The starting design is a nanobody modelled against a transposase family protein from Desulfovibrionaceae.

Target sequence: MKDTDLYFRILGLTEPWFVEAVELDTAEGRVDIRVEHGPGVRWFCPTCGRELACRDHAEPRVWRHLDTCQFKTFLHARIPRVDCPEHGVLQVNVPWAESKARFTILMERLIIDVLTECATVTGARRILRITWDEAWGVMERAVRRGRERKQSNPSRYLGVDEKAFRKGTTM

Starting nanobody: QVQLQESGGGLVQAGGSLRLSCVASGRSIKDNLVVWFRQAPGKERKFVAAITRVGTDYAESVKGRFTISRDNAKNTVHLQMNSLKPEDTAVYYCHSINLKLDESYWGKGTQVTVSS

Structure prediction before any mutation:
């Protein structure tokens, strides 16, 4: 199995995204993964969902993902931008991270779990190898996500059955 | 639902002491992570000290001089600041967060000014 195929599967990527390259730097203790998309892909406005052509790409970004063994793992991608007639030029959503996040969603979940179980934030930070500002940002995003879920789906948090999901949960 | 109010700031000479208080009204913050931040004019907000239910953290620049503590009966977190230096001059903010309840609240800040 090629390293690109392995990471495509481990990251849970699907079309149109794929892994173009995997670089291991043992001296720096890191794995760098370049994620790209196929040609001719159409994208969606993050605000209204309108299908649009790729206008261009934002500057390359880097997200820290879960460690590969002892190595820090970094995803690199150029996020497509669309020109929505109603909402202007916007970056599309990517499946691995929230807007403006410096970590993948899965890495943020680990960070929150460790912060919840550690006696101090400093202890959690040393295990995770993150800064105070990074830990703080992850915590604030986690609180915002939880508030948004409760506002969008209040019946789920009262132990009500899955009817809210089948209704489309537009409420 | 929770309001945080800082107090205890003021003007003090270098080498002096101040005790800041962060009083919460509404819900108890005894199980929350409570953090003191400070922000000097024109600079980014920086971590100073934090307290959880079971432990404390300090920025390296304040270790040995500042002590964070809590008084759960009064729903209050304190920051005892000793051996103050001019570089401690800033607005001090209290922030309380509960990851299990998805709650996050900021105080309005209290000014600390340390003169030479």
């Amino acid at each position: 199995m090629k390293d690109t195929d392995l990471y495509f599967r481990i990251l849970g990527l699907t079309e149109p995204w794929f892994v173009e390259a995997v670089e291991l730097d043992t001296a720096e203790g890191r794995v760098d993964i370049r994620v790209e998309h196929g040609p001719g892909v159409r994208w969606f406005c993050p605000t209204c969902g309108r299908e649009l052509a790729c206008r261009d790409h934002a500057e390359p970004r880097v997200w820290r993902h879960l460690d590969t063994c002892q190595f820090k793992t970094f995803l690199h991608a150029r996020i497509p931008r669309v020109d929505c007639p109603e909402h202007g030029v916007l970056q599309v959503n990517v499946p691995w991270a929230e807007s403006k996040a410096r970590f993948t969603i899965l890495m943020e979940r680990l960070i929150i779990d460790v912060l919840t179980e550690c006696a101090t934030v400093t202890g959690a930070r040393r295990i995770l190898r993150i800064t105070w500002d990074e830990a703080w940002g992850v915590m604030e995003r986690a609180v915002r996500r939880g508030r948004e879920r409760k506002q969008s789906n209040p019946s789920r948090y009262l132990g009500v059955d899955e009817k809210a999901f089948r209704k489309g949960t537009t409420m | 639902q929770v309001q945080l109010q800082e107090s205890g700031g003021g003007l003090v000479q270098a080498g002096g002491s101040l005790r800041l208080s962060c009083v919460a009204s509404g819900r108890s913050i005894k199980d929350n992570l409570v953090v003191w931040f400070r922000q000097a004019p024109g600079k980014e907000r920086k971590f100073v000290a934090a307290i959880t239910r079971v432990g404390t953290d300090y920025a390296e620049s304040v270790k040995g001089r500042f002590t964070i503590s809590r008084d759960n009966a009064k729903n209050t977190v304190h920051l005892q600041m000793n051996s103050l230096k001019p570089e401690d001059t800033a607005v001090y903010y209290c922030h309380s967060i509960n990851l299990k309840l998805d709650e996050s609240y900021w105080g309005k800040g209290t000014q600390v000014t340390v003169s030479s």

Residues are numbered sequentially along each chain, without antibody-specific numbering. The structures, and every effect on binding described here, come from computation rather than experiment.

The nanobody sits against a mostly helical surface. Its framework residues F37, F47 and W106, helped by V35, A50 and H95, cover the target's W132 and W136. CDR2 meets the target stretch from A119 to T122, while L33 of CDR1 touches the target's V121 and M139. CDR3 follows a target helix from W136 to K150, where the binder's D102 forms a salt bridge. Each variant is built on the current lead, initially this design, and compared with it.

## Variant 1: D57S

Problem: What happens when D57S puts a serine in place of an aspartate in CDR2?

Solution: The predicted effect is strongly negative. D57 rests against the target's T120, V121 and T122, hydrogen bonding to the backbone of V121 and T122 and to the T122 side chain. With serine, no reliable binding pose emerges. A short, neutral hydroxyl probably cannot replace a carboxylate that accepts hydrogen bonds from exposed backbone.

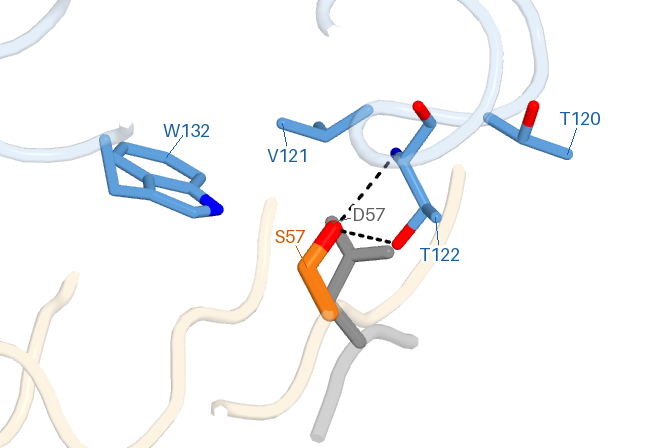
D57S beside target residues T120, V121, T122 and W132, with the old side chain gray, the new one orange and the target's residues blue. Dashes in these pictures mark polar contacts in a single prediction; a bond that most other predictions lack is treated as absent in the text.

## Variant 2: S104P

Problem: How does the design respond to S104P, late in CDR3?

Solution: The modelled interface deteriorates sharply. S104 lies against the target's V143, and its backbone hydrogen bonds to R147. The proline variant cannot be placed with confidence. Proline restricts backbone angles, so it may distort the stretch that makes this bond.

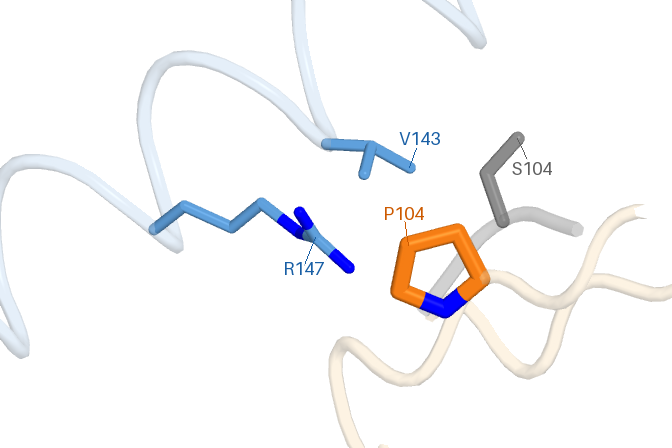
S104P with target residues V143 and R147.

## Variant 3: D57G

Problem: What if D57G removes the aspartate side chain altogether?

Solution: Predicted affinity is much lower. The aspartate's hold on the target's T120 to T122 gives way to an uncertain pose. Glycine, like serine, lacks both its reach and its charge, suggesting that the carboxylate anchors CDR2.

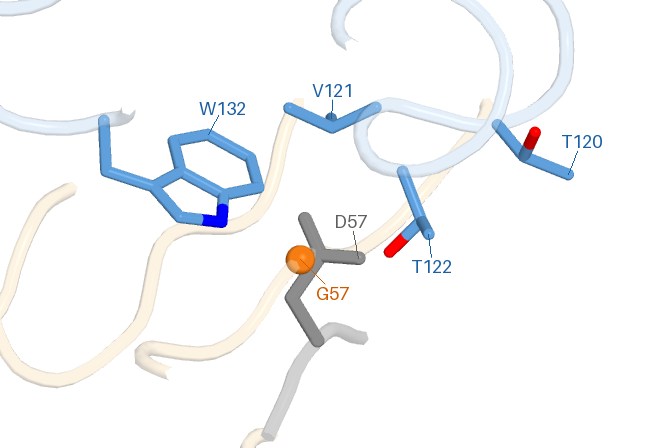
D57G with target residues T120, V121, T122 and W132.

## Variant 4: G55Q

Problem: What does G55Q do by adding a polar side chain to CDR2?

Solution: This variant underperforms in silico. G55 only grazes the target's A119 and T120, yet glutamine leaves the complex without a dependable pose. Glycine may permit a backbone turn that other residues adopt less easily, or space may be tight.

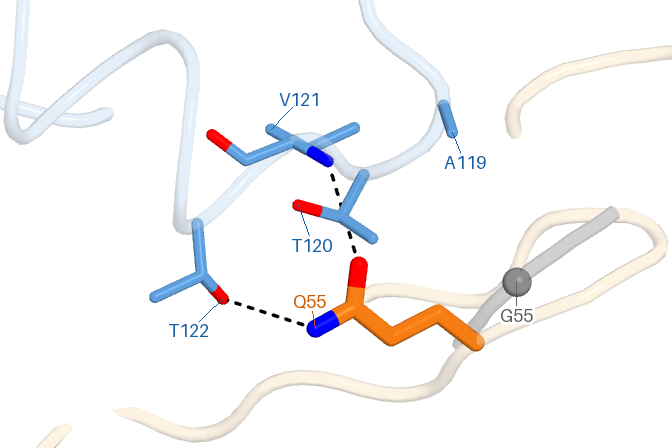
G55Q with target residues A119 to T122.

## Variant 5: G55Y

Problem: How does an aromatic ring fare at the same position, in G55Y?

Solution: The predicted effect is negative, and large. Glycine's faint contact with the target's A119 and T120 again gives way to an unsettled pose. Tyrosine offers more surface, but that is probably of little use if it crowds or reshapes the loop.

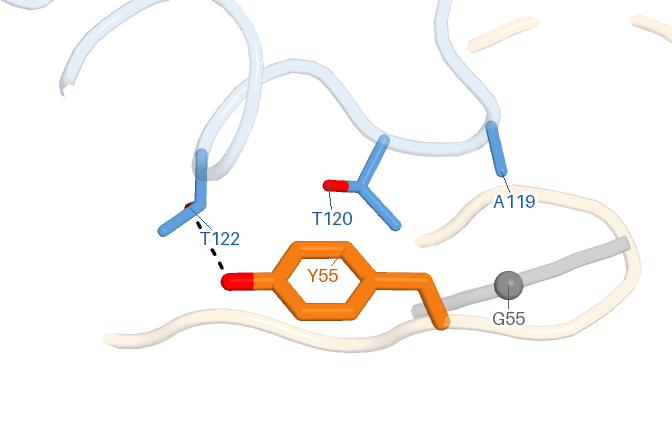
G55Y with target residues A119, T120 and T122.

## Variant 6: T52E and L99F

Problem: What comes of combining T52E in CDR2 with L99F in CDR3?

Solution: The modelled interface improves, and this variant becomes the current lead. T52 hydrogen bonds to the backbone of the target's A119. The longer E52 instead lies against T120 and V121, bonding to the V121 and T122 backbone and the T122 side chain. The binder's D57 gives up its bond to V121 and gains a salt bridge with the target's R125.

In CDR3, L99 contacts just the target's M139, whereas F99 spreads across L115, M139, A142, V143 and K163, and its backbone bonds to K163. Elsewhere, the binder's L33 moves from V121 to W132, F47 gains a backbone bond to D133, and V54 leaves A119. A carboxylate suits exposed backbone and a ring suits a greasy patch, but the mutations arrive together, so neither can be credited alone.

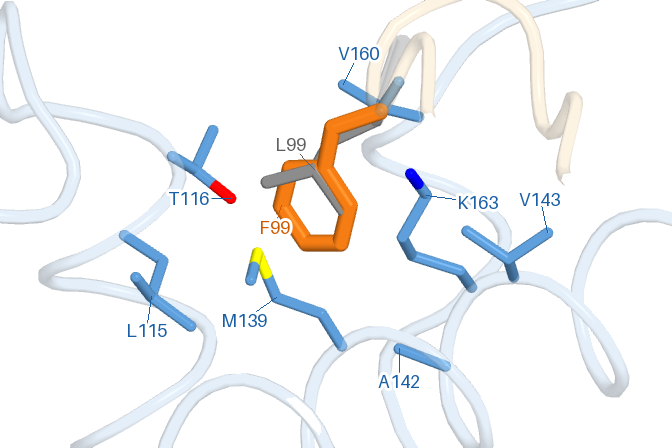
L99F with target residues including L115, M139, A142, V143 and K163.

## Variant 7: G55D

Problem: What is the effect of an acidic side chain, G55D, in this version of CDR2?

Solution: It underperforms badly in silico. G55 has no persistent target contact in the current lead, and with aspartate no trustworthy pose appears. Neutral, aromatic and acidic replacements all fare worse, which points toward a need for glycine's flexibility or small size.

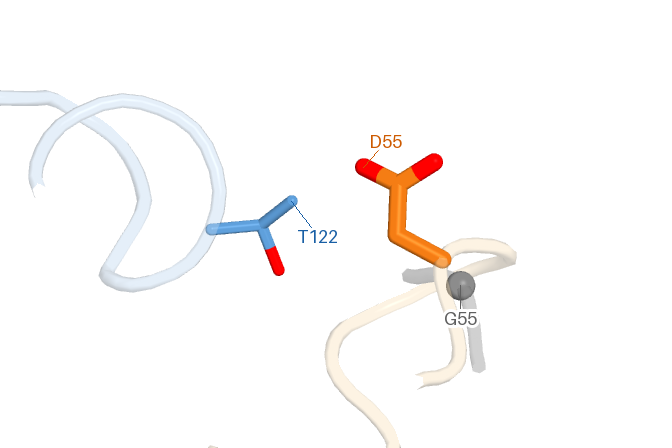
G55D with target residue T122.

## Variant 8: K100H

Problem: Does K100H, in the middle of CDR3, make a difference?

Solution: Predicted affinity is essentially unchanged. K100 brushes the target's K163, while histidine settles against T116. Trading one modest contact for another seems to matter little, and the current lead keeps its lysine.

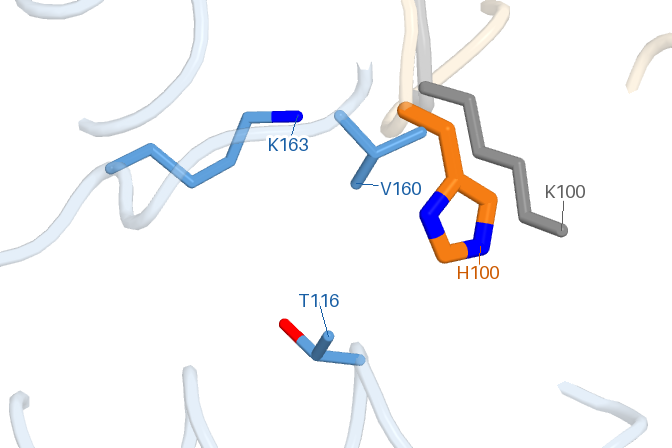
K100H with target residues T116, V160 and K163.

## Variant 9: H95N

Problem: What follows from H95N at the base of CDR3?

Solution: The predicted effect is positive, and N95 is carried forward. Histidine and asparagine both touch the target's W136 and hydrogen bond to it. The gains lie further along the binder's loop, where I97 adds contact with M139 and D102 with V143. The smaller amide may preserve the polar interaction while letting CDR3 sit closer to the helix.

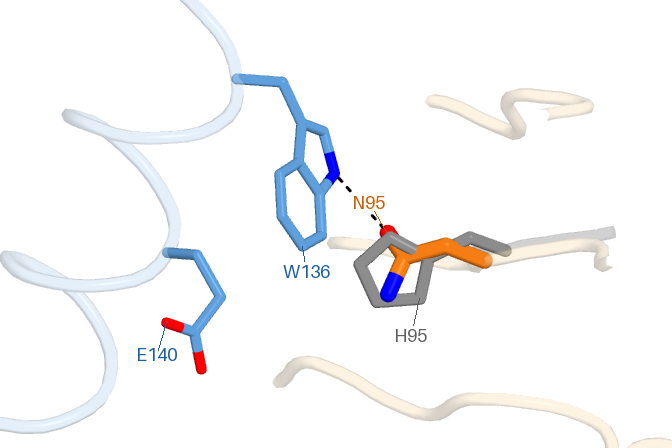
H95N with target residues W136 and E140.

## Variant 10: L101Y

Problem: How does CDR3 take to the larger side chain of L101Y?

Solution: The modelled interface holds about level. L101 uses its backbone to hydrogen bond to the target's K150. Tyrosine only skims that lysine, and the binder's F99 loses contact with V143. Neither loss appears costly, and leucine stays.

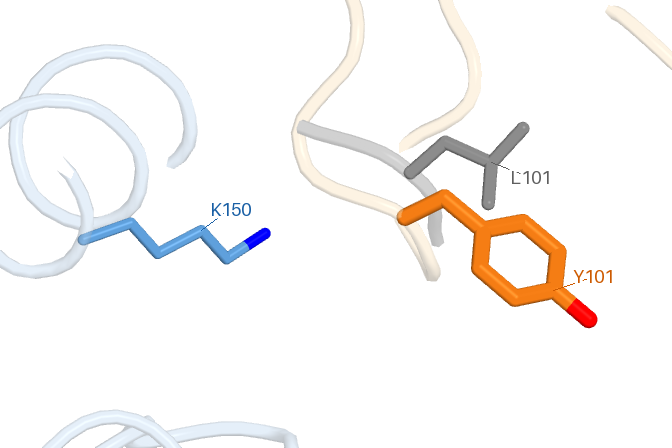
L101Y with target residue K150.

## Variant 11: I97T

Problem: What happens when I97T makes this CDR3 position smaller and more polar?

Solution: The predicted effect is neutral. Isoleucine rests on the target's M139 and V143, and threonine on W136 instead. The binder's E52 loses its hydrogen bonds to T122 and F47 its bond to D133, while D57 gains a bond to T122 and F99 reaches T116. These changes may roughly cancel, and I97 is retained.

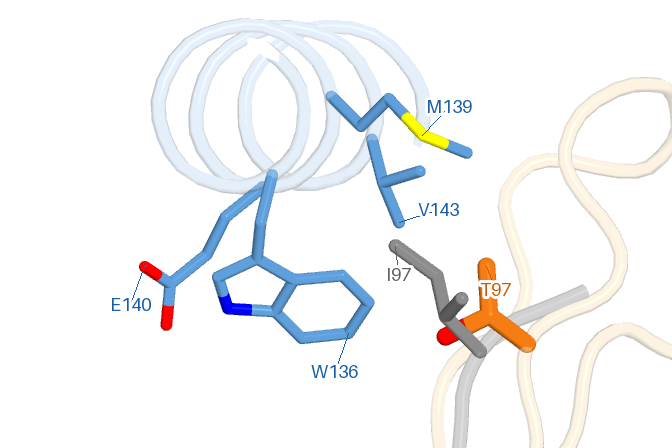
I97T with target residues W136, M139, E140 and V143.

## Variant 12: F99N

Problem: What does F99N do by exchanging the CDR3 ring for an amide?

Solution: Predicted affinity is lower. F99 covers the target's L115, M139, A142, V143 and K163, but asparagine makes no lasting contact. The pose shifts, and the binder's D102 comes away from V143 and G146. A small polar group seems poorly suited to this largely hydrophobic patch. This supports keeping F99, though it does not separate the contributions of T52E and L99F.

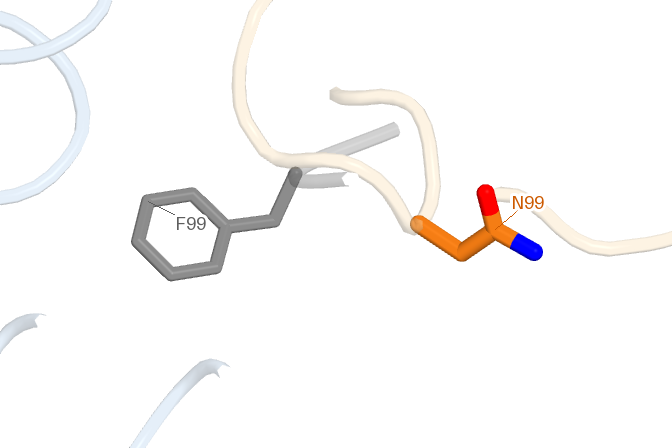
F99N, with the previous binder superimposed on the variant's pose and no target residue near enough to show.

## Variant 13: I97V

Problem: What about I97V, which shortens the isoleucine by one carbon?

Solution: The modelled interface deteriorates. Valine gives up the target's M139 and V143 and only just reaches W136, although the binder's D57 gains contact with T122. Size alone cannot be the reason, since the similarly sized threonine is tolerated. Threonine's firmer contact with W136 might compensate, but the contacts do not settle it.

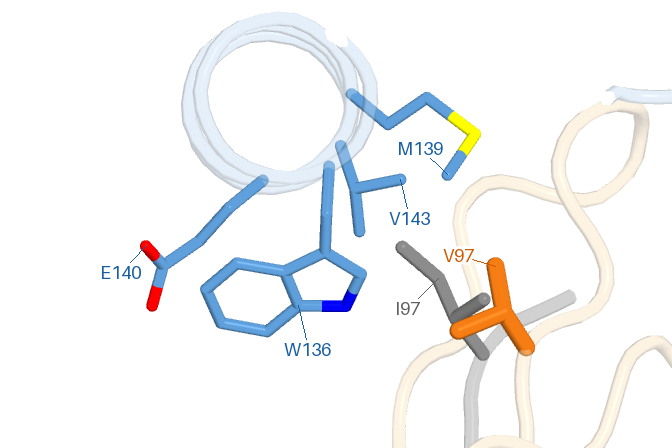
I97V with target residues W136, M139, E140 and V143.

## Variant 14: N32Q

Problem: Does lengthening a CDR1 amide with N32Q change anything?

Solution: The variant outperforms the current lead in silico and replaces it. Neither asparagine nor glutamine keeps contact with the target. Elsewhere, the binder's E52 gains contact with W132, D57 with T122 and F99 with T116, while L33 leaves M139, and F99 and D102 leave V143. The effect is presumably indirect, and this mixed exchange does not clearly explain it.

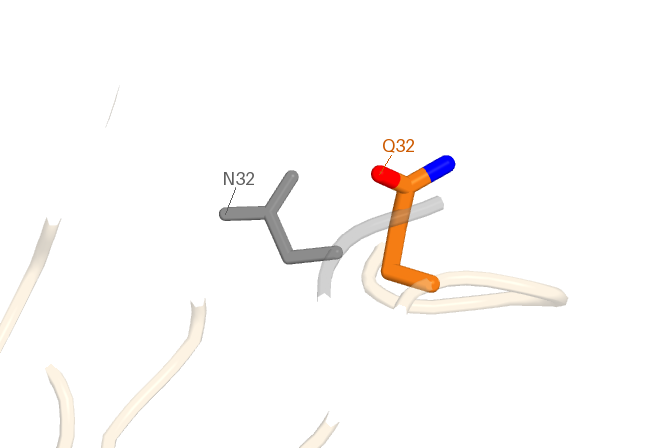
N32Q, with no target residue near enough to show.

## Variant 15: D31N and L33P

Problem: How do D31N and L33P fare together in CDR1?

Solution: The predicted effect is negative, so neither is kept. Position 31 stays clear of the target with either residue, while P33 loses leucine's contact with W132. The binder's V35 picks up W132 and F99 regains V143, but R45 leaves W136, I97 leaves V143, and K100 loses a hydrogen bond to the T116 backbone. Proline may reshape the loop, though the lost charge at position 31 could also contribute.

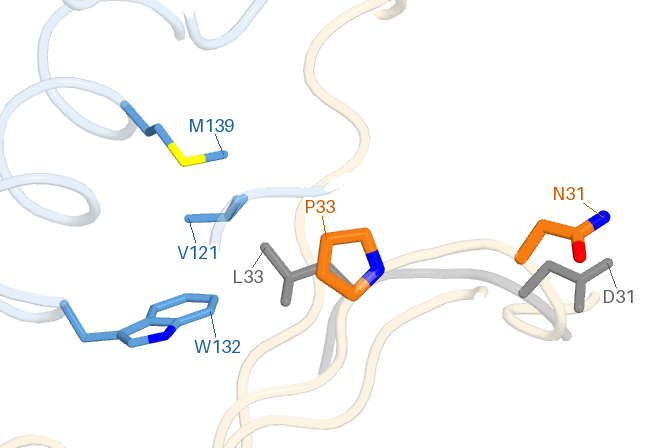
L33P and D31N with target residues V121, W132 and M139.

## What this target wants

The best design overall is variant 14, carrying N32Q, T52E, H95N and L99F. It far outperforms the start in silico, and its interface is predicted with confidence.

Final nanobody: QVQLQESGGGLVQAGGSLRLSCVASGRSIKDQLVVWFRQAPGKERKFVAAIERVGTDYAESVKGRFTISRDNAKNTVHLQMNSLKPEDTAVYYCNSINFKLDESYWGKGTQVTVSS

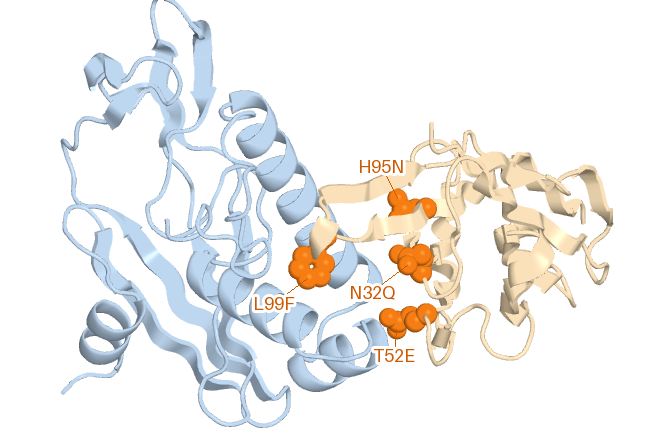
The whole final complex, with the target pale blue, the binder pale orange and side chains that differ from the start as orange spheres.

The predictions favor keeping the target's two tryptophans covered. The binder's L33, F47 and A50 lie against W132, and F37, R45 and W106 against W136, where the small polar N95 also hydrogen bonds. In CDR2 they favor acidic side chains: E52 bonds to the target's V121 and T122 backbone, while D57 pairs with R125 and bonds to W132.

In CDR3, the modelled interface is well served by a large hydrophobic residue at 99, facing the target's L115, T116, M139 and A142. Isoleucine at 97 spans W136 to V143, with threonine a tolerated alternative. D102 keeps a salt bridge to K150, though no variant tests it. Positions 100 and 101 accept the substitutions tried, and glutamine is favored at 32 without contacting the target.

The predictions argue against shrinking D57, replacing G55, putting asparagine at 99 or valine at 97, and introducing proline at 104 or, together with D31N, at 33.